Scientist: A glutamine sits in a loop of the target, with two binder loops gathered around it. The target is a bacterial phospholipase/carboxylesterase/thioesterase domain-containing protein: MTDRELQLKLQSERQGPITVSNPTNENGPPPTPLEQLRTLAAVETMLTDDLRHIEVYTMDGLLTLFWHGPPEADQVVIACGGAMGGVLGPADALYQKLGVTLGADGYGLIRVGYRVPNDSDKCVHDLLAAADLATRSGAKTFITMGHSFGGAPALQAAVILQEHCAGVVTLATQSAGCEPAEDLASQVPVILFHGDKDEILPLQASELVRMVIGGGELVPLPGVGHLLAEAAEKIEARLQEWIPEKFREHG

The binder is a nanobody, numbered sequentially along its chain, and it starts as: QVQLQESGGGLVQAGGSLRLSCAASGRTSSIKVTGWYRQAPGKEREFVATINTYGITNYADSVKGRFTISRDNAKNTVYLQMNSLKPEDTAVYYCAADLRYLGRRSIYNPDYYAYWGQGTQVTVSS

Computed backbone of the complex, before any changes:
């Protein structure tokens, strides 16, 4: 089978437009995060049996989602990158690796490609739109995860998701933008990984975030830089246990 | 500075319906969450429902399935549709709002809401 023939077969089996509506009037249900995007078009395809690729074309830019795991998973991780964007994650493509392994265990994981990287409000909205899309397929609870700049959107989205948030993971997070998540750790579990050799954002940034959110598990990583590559195996192993545990504890 | 004004209260027979309105004025684009609380005579103020700007809603167990919160951004107004009313729904209903997104424990605590309306009386006769 040629590569062209495989692509046509994949397109014919799992393709279709995603219907997204504009916000409703006073007599309809309240608009959801996905409905609040100014969407021009949305398309999806199955890249593999366990990986969906979704593009949401909006007036404010392209939202790109890579969705691992069963399409009806009721427990879904929402993972986002730093100020430049990206979808692989730190720690040697952590988001891809977790997507595969957690997906095999029946969880969902959505890797979010921001519409406008480094725009805090739009990035938070992107995470909420990804969670909304998963909800339409059966998702009930979420863990947010963010690297560098993305730590702030992950924390803020967790506040907004309220009872639907089972936890937050931050990875070499900046401290800017964490103030809306004051005292969040009294409500949901939070784990913060940070290298002590991070030349971009010092470990003290995660210490400050932990102080502002009122708790959480800080995991300092000796000898580790901003991309967390030196601790990739340790972070992945810890999150393989932590994520299912927090979903189970949430109920 | 935000001001909230409730309307739509009144007297209704059990099984009836009412729709409450909470009209906001002032810095309305800064409001992140709006909710309804109620207070019956001799009781503490009790959470009823909330809605945030992303449309995430929460309801007290006692009103789920009977009450619906909604919003009209063009009118800066939040509504509470109350169906299948019972005598125990009799209370003064207050609109509350805050400029922060409130987490799951904070939405149920009236101390976290910075702005309040004057209240509207709902009386349900048997």
């Amino acid at each position: 089978m040629t590569d062209r023939e495989l692509q046509l077969k994949l397109q014919s089996e799992r393709q279709g437009p995603i219907t997204v509506s504009n916000p409703t009037n006073e007599n309809g249900p309240p608009p959801t995060p996905l409905e609040q995007l100014r969407t021009l078009a949305a398309v999806e395809t199955m890249l593999t049996d366990d990986l969906r690729h979704i593009e949401v074309y909006t007036m404010d830019g392209l939202l790109t989602l890579f969705w691992h795991g069963p399409p009806e998973a009721d427990q879904v991780v929402i993972a986002c990158g730093g100020a430049m964007g990206g979808v692989l994650g730190p720690a040697d493509a952590l988001y891809q690796k977790l997507g595969v392994t957690l997906g095999a265990d029946g969880y969902g994981l959505i890797r979010v490609g921001y519409r406008v990287p480094n725009d805090s409000d739009k990035c938070v909205h992107d995470l909420l739109a990804a969670a909304d899309l998963a909800t339409r397929s059966g998702a009930k609870t979420f863990i947010t995860m963010g690297h560098s700049f993305g730590g702030a959107p992950a924390l803020q989205a967790a506040v907004i998701l309220q009872e639907h948030c089972a936890g937050v993971v931050t990875l070499a997070t900046q401290s800017a933008g964490c103030e809306p998540a004051e005292d969040l750790a009294s409500q949901v579990p939070v784990i913060l990984f940070h290298g002590d050799k991070d030349e971009i954002l010092p470990l003290q940034a995660s210490e400050l975030v932990r102080m502002v959110i009122g708790g959480g598990e800080l995991v300092p990583l000796p000898g580790v830089g901003h991309l967390l590559a030196e601790a990739a195996e340790k972070i992945e192993a810890r999150l393989q246990e932590w994520i299912p545990e927090k979903f189970r504890e949430h109920g | 500075q935000v001001q909230l004004q409730e309307s739509g209260g009144g007297l209704v027979q059990a099984g009836g319906s009412l729709r409450l309105s909470c009209a906001a004025s002032g810095r309305t684009s800064s409001i992140k969450v709006t909710g309804w609380y109620r207070q019956a005579p001799g009781k503490e103020r009790e959470f009823v429902a909330t809605i945030n700007t992303y449309g995430i809603t929460n309801y007290a167990d006692s009103v789920k399935g009977r009450f619906t919160i909604s919003r009209d951004n063009a009118k800066n107004t939040v509504y509470l549709q109350m169906n299948s009313l019972k005598p125990e729904d009799t209370a003064v209903y207050y609109c509350a709002a805050d400029l922060r997104y409130l987490g799951r424990r904070s939405i149920y605590n009236p101390d976290y809401y910075a702005y309040w309306g004057q209240g509207t009386q709902v009386t349900v006769s048997s």

Colleague: That glutamine is Gln162, and CDR2 and CDR3 both meet it. Every structure and binding outcome here is computed, and none has been tested experimentally.

Scientist: The binder's Ser106, in CDR3, grazes target Gln187. Does binding survive arginine in place of Ser106?

Colleague: Yes, and it is predicted to improve, so this candidate becomes the parent sequence. The arginine lies at the edge of target Glu182 and Asp183. Contact is light, but a positive charge plausibly suits that acidic patch.

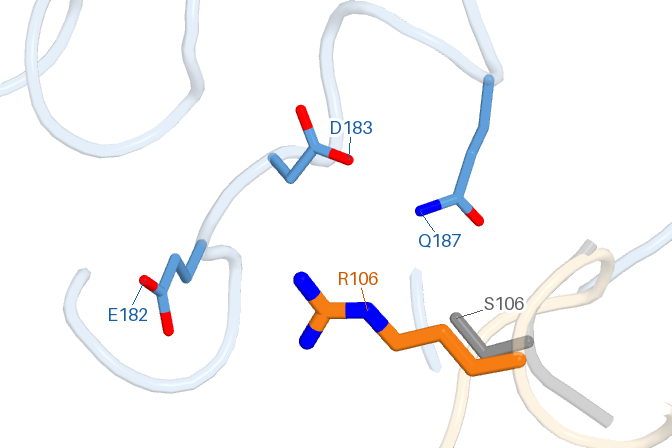
Arginine in place of Ser106, with the old side chain gray, the new one orange, and target Glu182, Asp183 and Gln187 blue. In every panel, a dashed line is a polar contact in that particular model; the description keeps to bonds found in a majority of the models.

Scientist: In CDR2, Asn58 hydrogen-bonds to target Gln162. In CDR3, Arg105 bonds to the backbone of target Ser186 and rests on Gln187. Do serine in place of Asn58 and lysine in place of Arg105 hurt or help?

Colleague: They help greatly in the prediction, and both join the parent sequence. Ser58 hydrogen-bonds to target Gln162 and Glu163, while Lys105 keeps the arginine's contacts. Binder Ile56 gains packing on target Leu161, and binder Arg104 loses a bond to the target's Gln187 backbone. The serine's added bond may explain the gain, but neither swap appears alone.

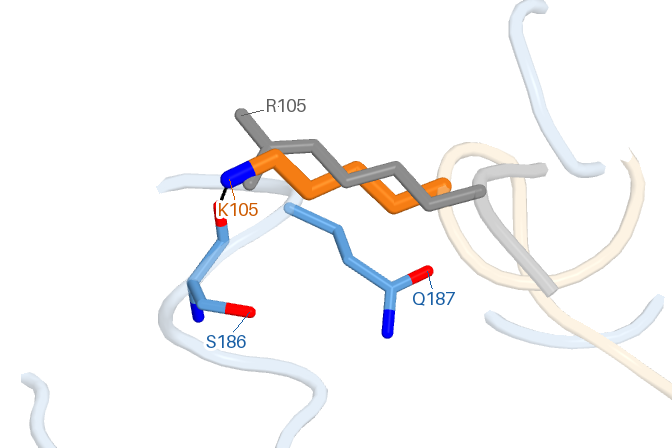
Lysine in place of Arg105, with target Ser186 and Gln187.

Scientist: Thr57 in CDR2 and Tyr108 in CDR3 both brush target Glu163. Tighter or looser with glycine in place of Thr57 and phenylalanine in place of Tyr108?

Colleague: Neither, really, as modelled, so the parent sequence stays. Gly57 skims target Gln162 and Glu163, Phe108 has no lasting contact, and binder Tyr54 gains packing on target Gln36. The old side chains seem to contribute little here.

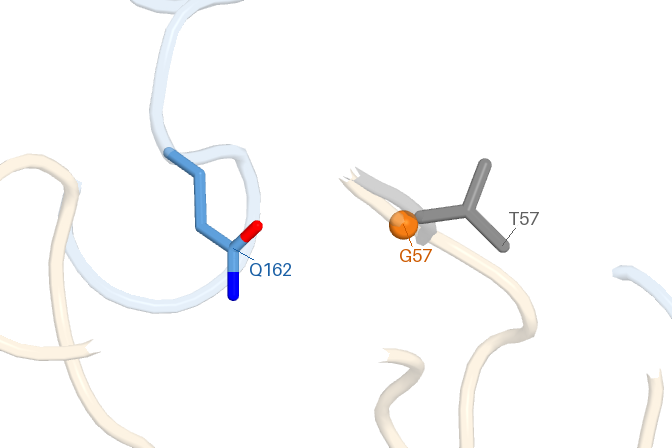
Glycine in place of Thr57, with target Gln162.

Scientist: Thr53 in CDR2 hydrogen-bonds through its backbone to target Gln36. Does tyrosine in place of Thr53 leave affinity intact?

Colleague: No, predicted affinity drops, and the swap is left out. The backbone bond persists, so the contacts don't explain the loss.

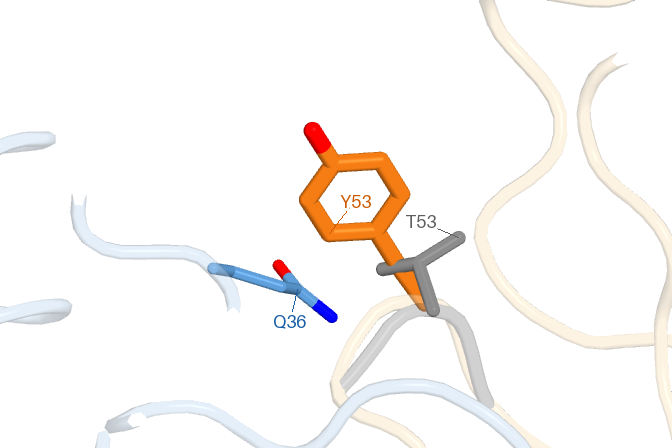
Tyrosine in place of Thr53, with target Gln36.

Scientist: Binder Ser58 bonds to target Gln162 and Glu163. Is tyrosine in place of Ser58 likely to hurt?

Colleague: Yes, it is expected to hurt badly, and serine stays. The candidate has no reliable bound arrangement from which to read contacts. My inference is that the ring is too bulky for the space the serine occupies.

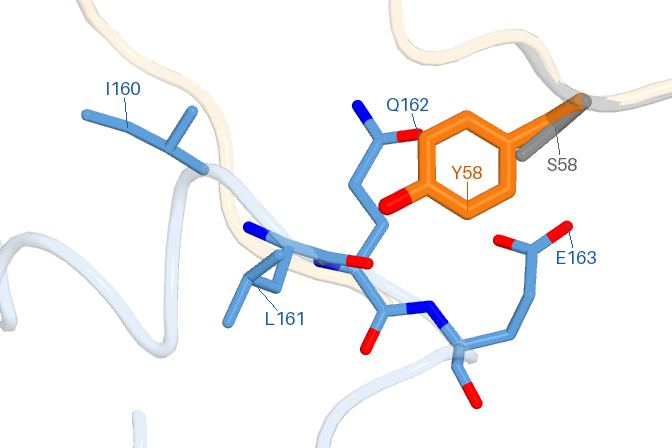
Tyrosine in place of Ser58, laid onto the parent sequence's pose, with target Ile160, Leu161, Gln162 and Glu163.

Scientist: In CDR3, the Leu102 backbone bonds to target Gln162, and Arg106 lies near target Glu182 and Asp183. Does binding survive isoleucine in place of Leu102 and leucine in place of Arg106 intact?

Colleague: No, computed binding weakens, and neither is kept. Ile102 retains the backbone bond and Leu106 rests on target Gln187. Binder Ile56 shifts from target Leu161 to Gln162, which binder Ile107 no longer packs against. Either the lost charge or isoleucine's branching near the backbone could be responsible.

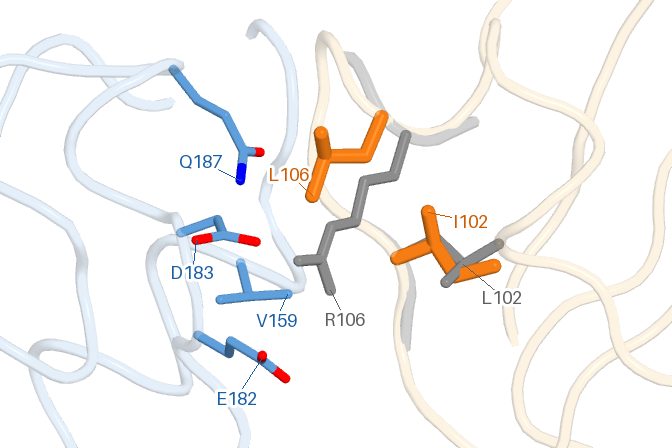
Leucine in place of Arg106 and isoleucine in place of Leu102, with target Val159, Glu182, Asp183 and Gln187.

Scientist: Beside that same acidic pair, does tyrosine in place of Arg106 hurt or help?

Colleague: It hurts greatly in the prediction, so arginine stays. Tyr106 hydrogen-bonds to target Asp183, and binder Lys105 trades its bond to the target's Ser186 backbone for a salt bridge with Asp183. Those new contacts look favorable and don't account for so large a loss.

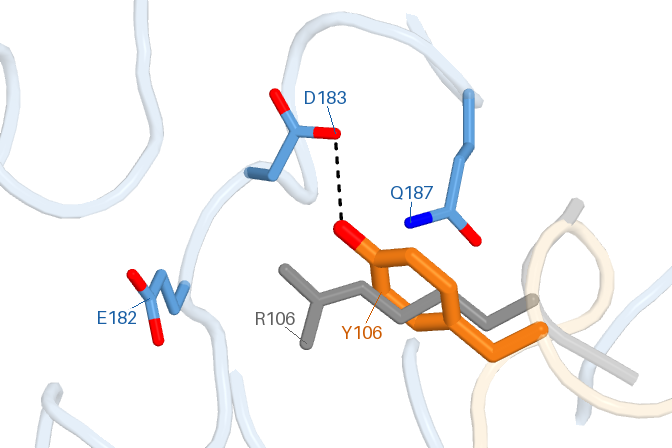
Tyrosine in place of Arg106, with target Glu182, Asp183 and Gln187.

Scientist: In CDR2, Ile56 leans on target Leu161, and Ser58 bonds to target Gln162 and Glu163. Tighter or looser with threonine in place of Ile56 and tyrosine in place of Ser58?

Colleague: Far looser, by prediction, with no dependable placement on the target. Both are dropped. The tyrosine is very damaging alone, so this says little about threonine.

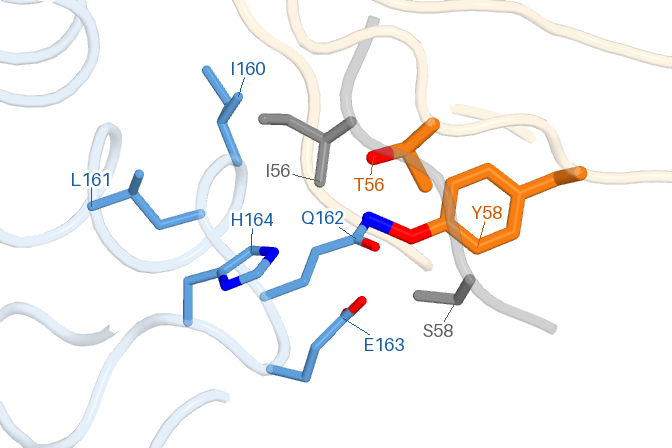
Threonine in place of Ile56 and tyrosine in place of Ser58, with target Ile160 through His164.

Scientist: In CDR3, Tyr101 lies against target Ile160, and Tyr108 grazes target Glu163. Do methionine in place of Tyr101 and phenylalanine in place of Tyr108 leave affinity intact?

Colleague: No, modelled affinity drops sharply, and the parent sequence stands. Met101 still meets Ile160, while Phe108 has no stable partner. Because Phe108 is tolerated in an earlier pairing, suspicion falls on methionine, whose flexible chain may cover Ile160 less well than a flat ring.

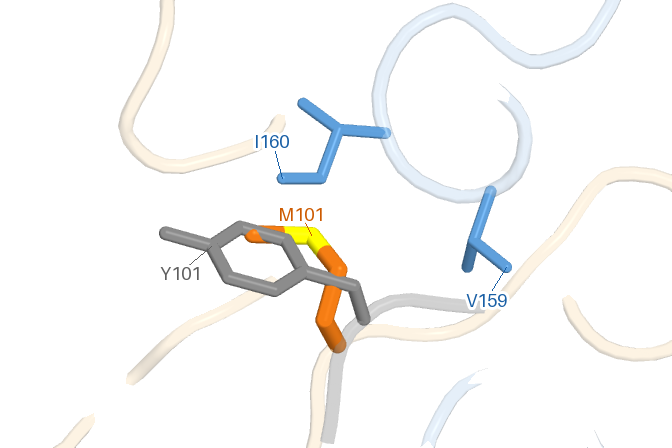
Methionine in place of Tyr101, with target Val159 and Ile160.

Scientist: Take binder Ser58, bonded to target Gln162 and Glu163, and binder Arg106, by the acidic patch. Are arginine in place of Ser58 and glycine in place of Arg106 likely to hurt?

Colleague: Yes, the predicted harm is large, and neither is carried forward. No trustworthy complex emerges. Arginine may crowd position 58, and glycine may loosen CDR3, but their effects can't be separated.

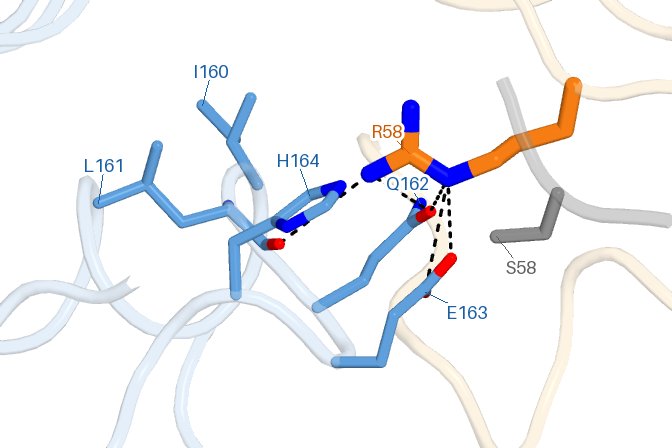
Arginine in place of Ser58, with target Ile160 through His164.

Scientist: Arg104 in CDR3 lies across target Gln162, Glu163 and Gln187, and its backbone bonds to Gln187. Does binding survive tyrosine in place of Arg104?

Colleague: Yes, it is predicted to stay about the same, and the parent sequence is unchanged. Tyrosine keeps the backbone bond and the packing on Gln162 and Glu163, which suggests that a positive charge is dispensable here.

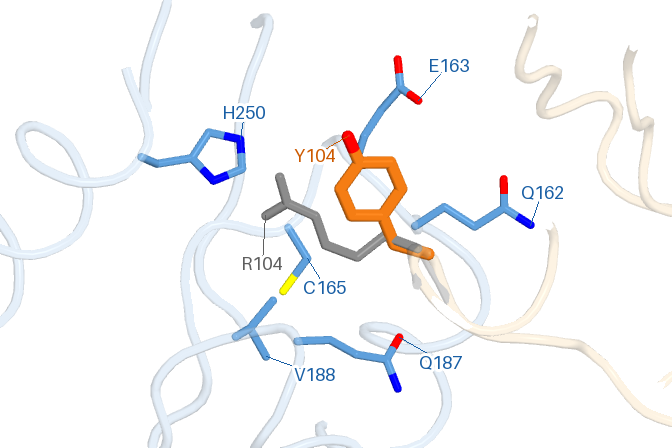
Tyrosine in place of Arg104, with target residues including Gln162, Glu163, Gln187 and His250.

Scientist: Ile51 in CDR2 rests on target Pro30, and binder Arg106 skims target Glu182 and Asp183. Do valine in place of Ile51 and leucine in place of Arg106 hurt or help?

Colleague: Neither, as computed, and they aren't adopted. Valine still reaches Pro30, and leucine brushes target Gln187. Unless valine compensates, position 106 can do without its charge, which points toward Ile102 in the earlier loss with Leu106.

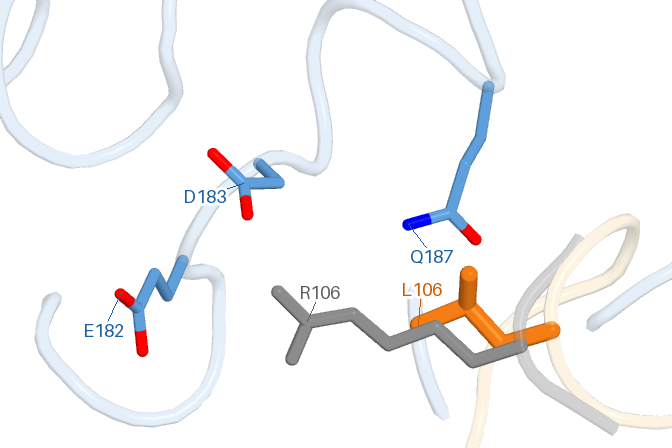
Leucine in place of Arg106, with target Glu182, Asp183 and Gln187.

Scientist: In CDR3, Tyr101 covers target Ile160, and Gly103 lightly meets target Val159, Gln162 and Gln187. Tighter or looser with phenylalanine in place of Tyr101 and alanine in place of Gly103?

Colleague: Looser in the model, so both are left out. Phe101 stays on Ile160, and Ala103 grazes target Val159, Gln162 and Glu182. Binder Tyr54, Ile56 and Arg104 gain contacts, but Ser58 loses its bond to target Gln162 and Lys105 comes off target Gln187. The missing hydroxyl or the added methyl may shift how the loops sit.

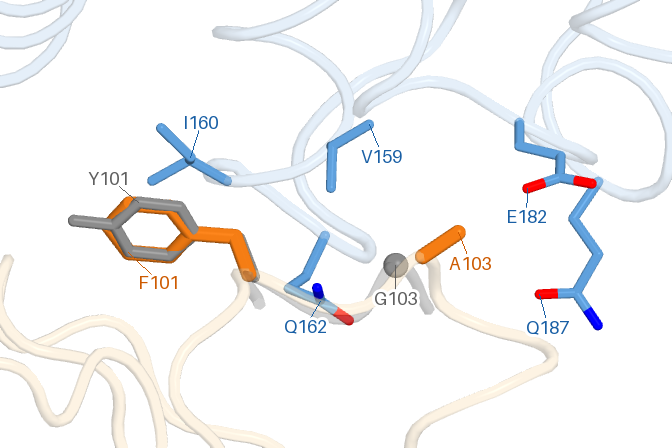
Phenylalanine in place of Tyr101 and alanine in place of Gly103, with target Val159, Ile160, Gln162, Glu182 and Gln187.

Scientist: Val33 in CDR1 has no consistent target contact, while binder Arg104 meets target Gln162, Glu163 and Gln187. Do isoleucine in place of Val33 and serine in place of Arg104 leave affinity intact?

Colleague: Predicted affinity actually increases, and both enter the parent sequence. Ile33 just reaches Gln162. Ser104 keeps the packing on Gln162 and Glu163 and the backbone bond to Gln187. Binder Ile56 adds packing on Gln162, and binder Tyr108 gains a hydrogen bond to Glu163. The loops may settle more closely, though the credit belongs to the pair.

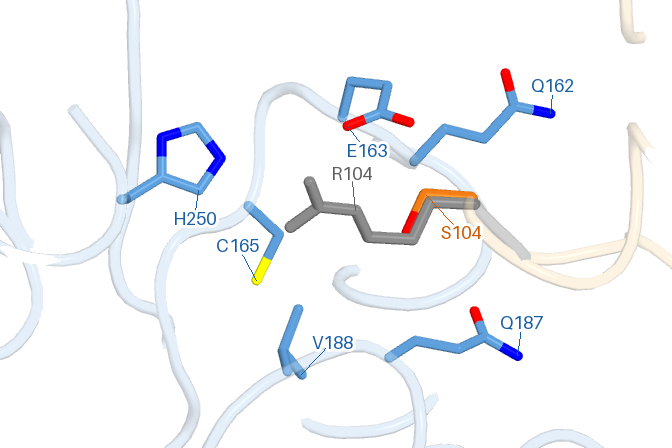
Serine in place of Arg104, with target residues including Gln162, Glu163, Gln187 and His250.

Scientist: Binder Tyr101 sits on target Ile160, and the neighboring Leu102 backbone bonds to target Gln162. Are tryptophan in place of Tyr101 and isoleucine in place of Leu102 likely to hurt?

Colleague: Yes, weaker binding is expected, and neither is kept. Both contacts persist, but binder Ile56 and Ile107 lose their packing on target Gln162, as does Lys105 on target Ser186. Ile107 also loses it in the other Ile102 candidate, hinting that this swap disturbs CDR3, though the larger ring may contribute.

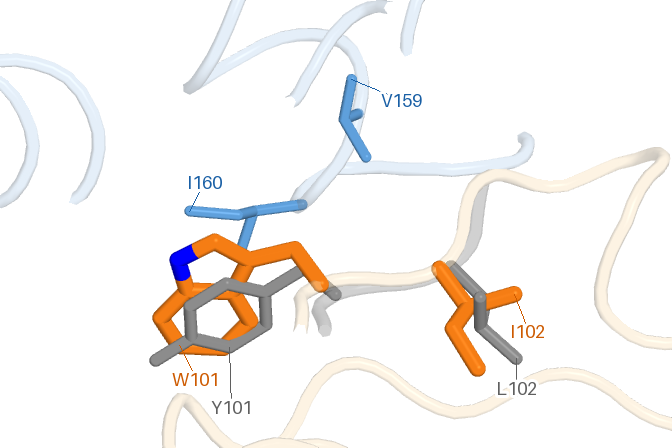
Tryptophan in place of Tyr101 and isoleucine in place of Leu102, with target Val159 and Ile160.

Scientist: Binder Ile56 spans target Ile160, Leu161 and Gln162, and binder Ile107 presses on Gln162. Does binding survive glycine in place of Ile56 and arginine in place of Ile107 intact?

Colleague: No, it is predicted to weaken greatly, and the parent sequence holds. The binder's placement becomes uncertain. Glycine removes a nonpolar side chain and arginine introduces a long, charged one, so either could spoil the packing.

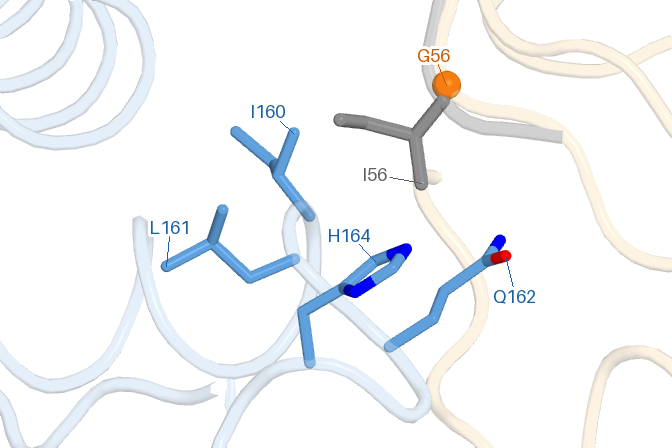
Glycine in place of Ile56, laid onto the parent sequence's pose, with target Ile160, Leu161, Gln162 and His164.

Scientist: In CDR2, Asn52 hydrogen-bonds to the backbone of target Ile160, and Ser58 to target Gln162. Do valine in place of Asn52 and tyrosine in place of Ser58 hurt or help?

Colleague: They hurt severely in the prediction, leaving no convincing bound structure, and both are dropped. Valine's side chain cannot make asparagine's bond, but the tyrosine alone could explain the result.

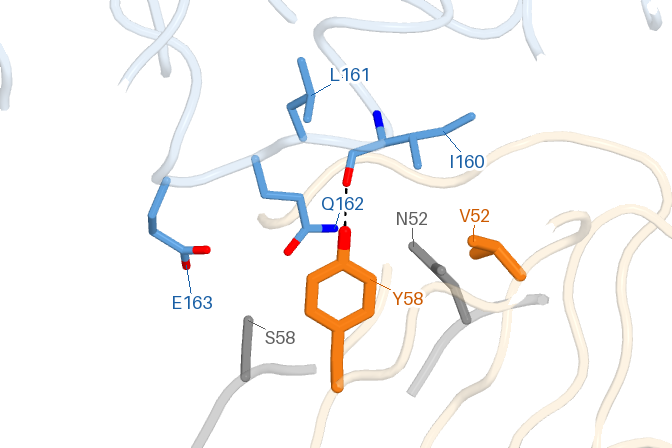
Tyrosine in place of Ser58 and valine in place of Asn52, with target Ile160, Leu161, Gln162 and Glu163.

Scientist: Which design comes out best overall?

Colleague: The one carrying Ile33, Ser58, Ser104, Lys105 and Arg106. It is predicted to bind far better than the start, with a confidently modelled interface: QVQLQESGGGLVQAGGSLRLSCAASGRTSSIKITGWYRQAPGKEREFVATINTYGITSYADSVKGRFTISRDNAKNTVYLQMNSLKPEDTAVYYCAADLRYLGSKRIYNPDYYAYWGQGTQVTVSS

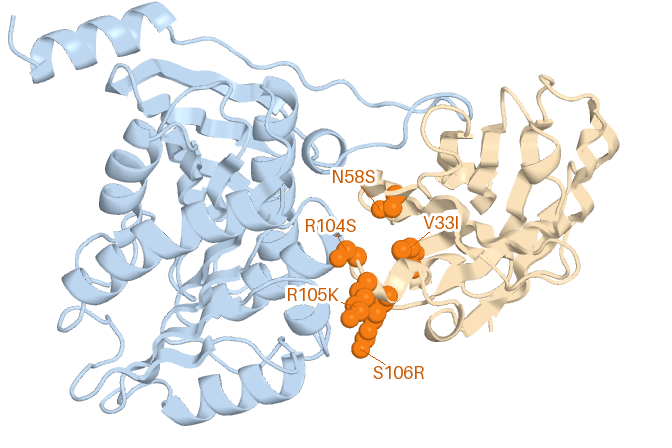
The whole final complex, with the target pale blue, the binder pale orange, and side chains that differ from the start as orange spheres.

Scientist: What does this target want from a binder?

Colleague: The predictions favor a close fit around target Gln162. Binder Ile56, Ser104 and Ile107 pack against it, while Ser58 and the Leu102 backbone supply hydrogen bonds. Target Ile160 is covered by binder Tyr54, Ile56 and Tyr101, with Asn52 bonding to its backbone. Tyr54 also reaches target Pro33, His125 and Leu128, and framework Lys75 pairs with target Glu26, but no swap tests either.

They favor a small polar side chain at binder position 58, and arginine at 106, which ends up in a salt bridge with target Asp183, although leucine seems tolerable there. Position 104 accepts varied side chains, all keeping the backbone bond to target Gln187.

The clearest things to avoid are bulk at binder position 58 and tyrosine at 53 or 106. On the less direct evidence of paired swaps, the predictions also favor keeping tyrosine at 101, leucine at 102, and nonpolar side chains at 56 and 107.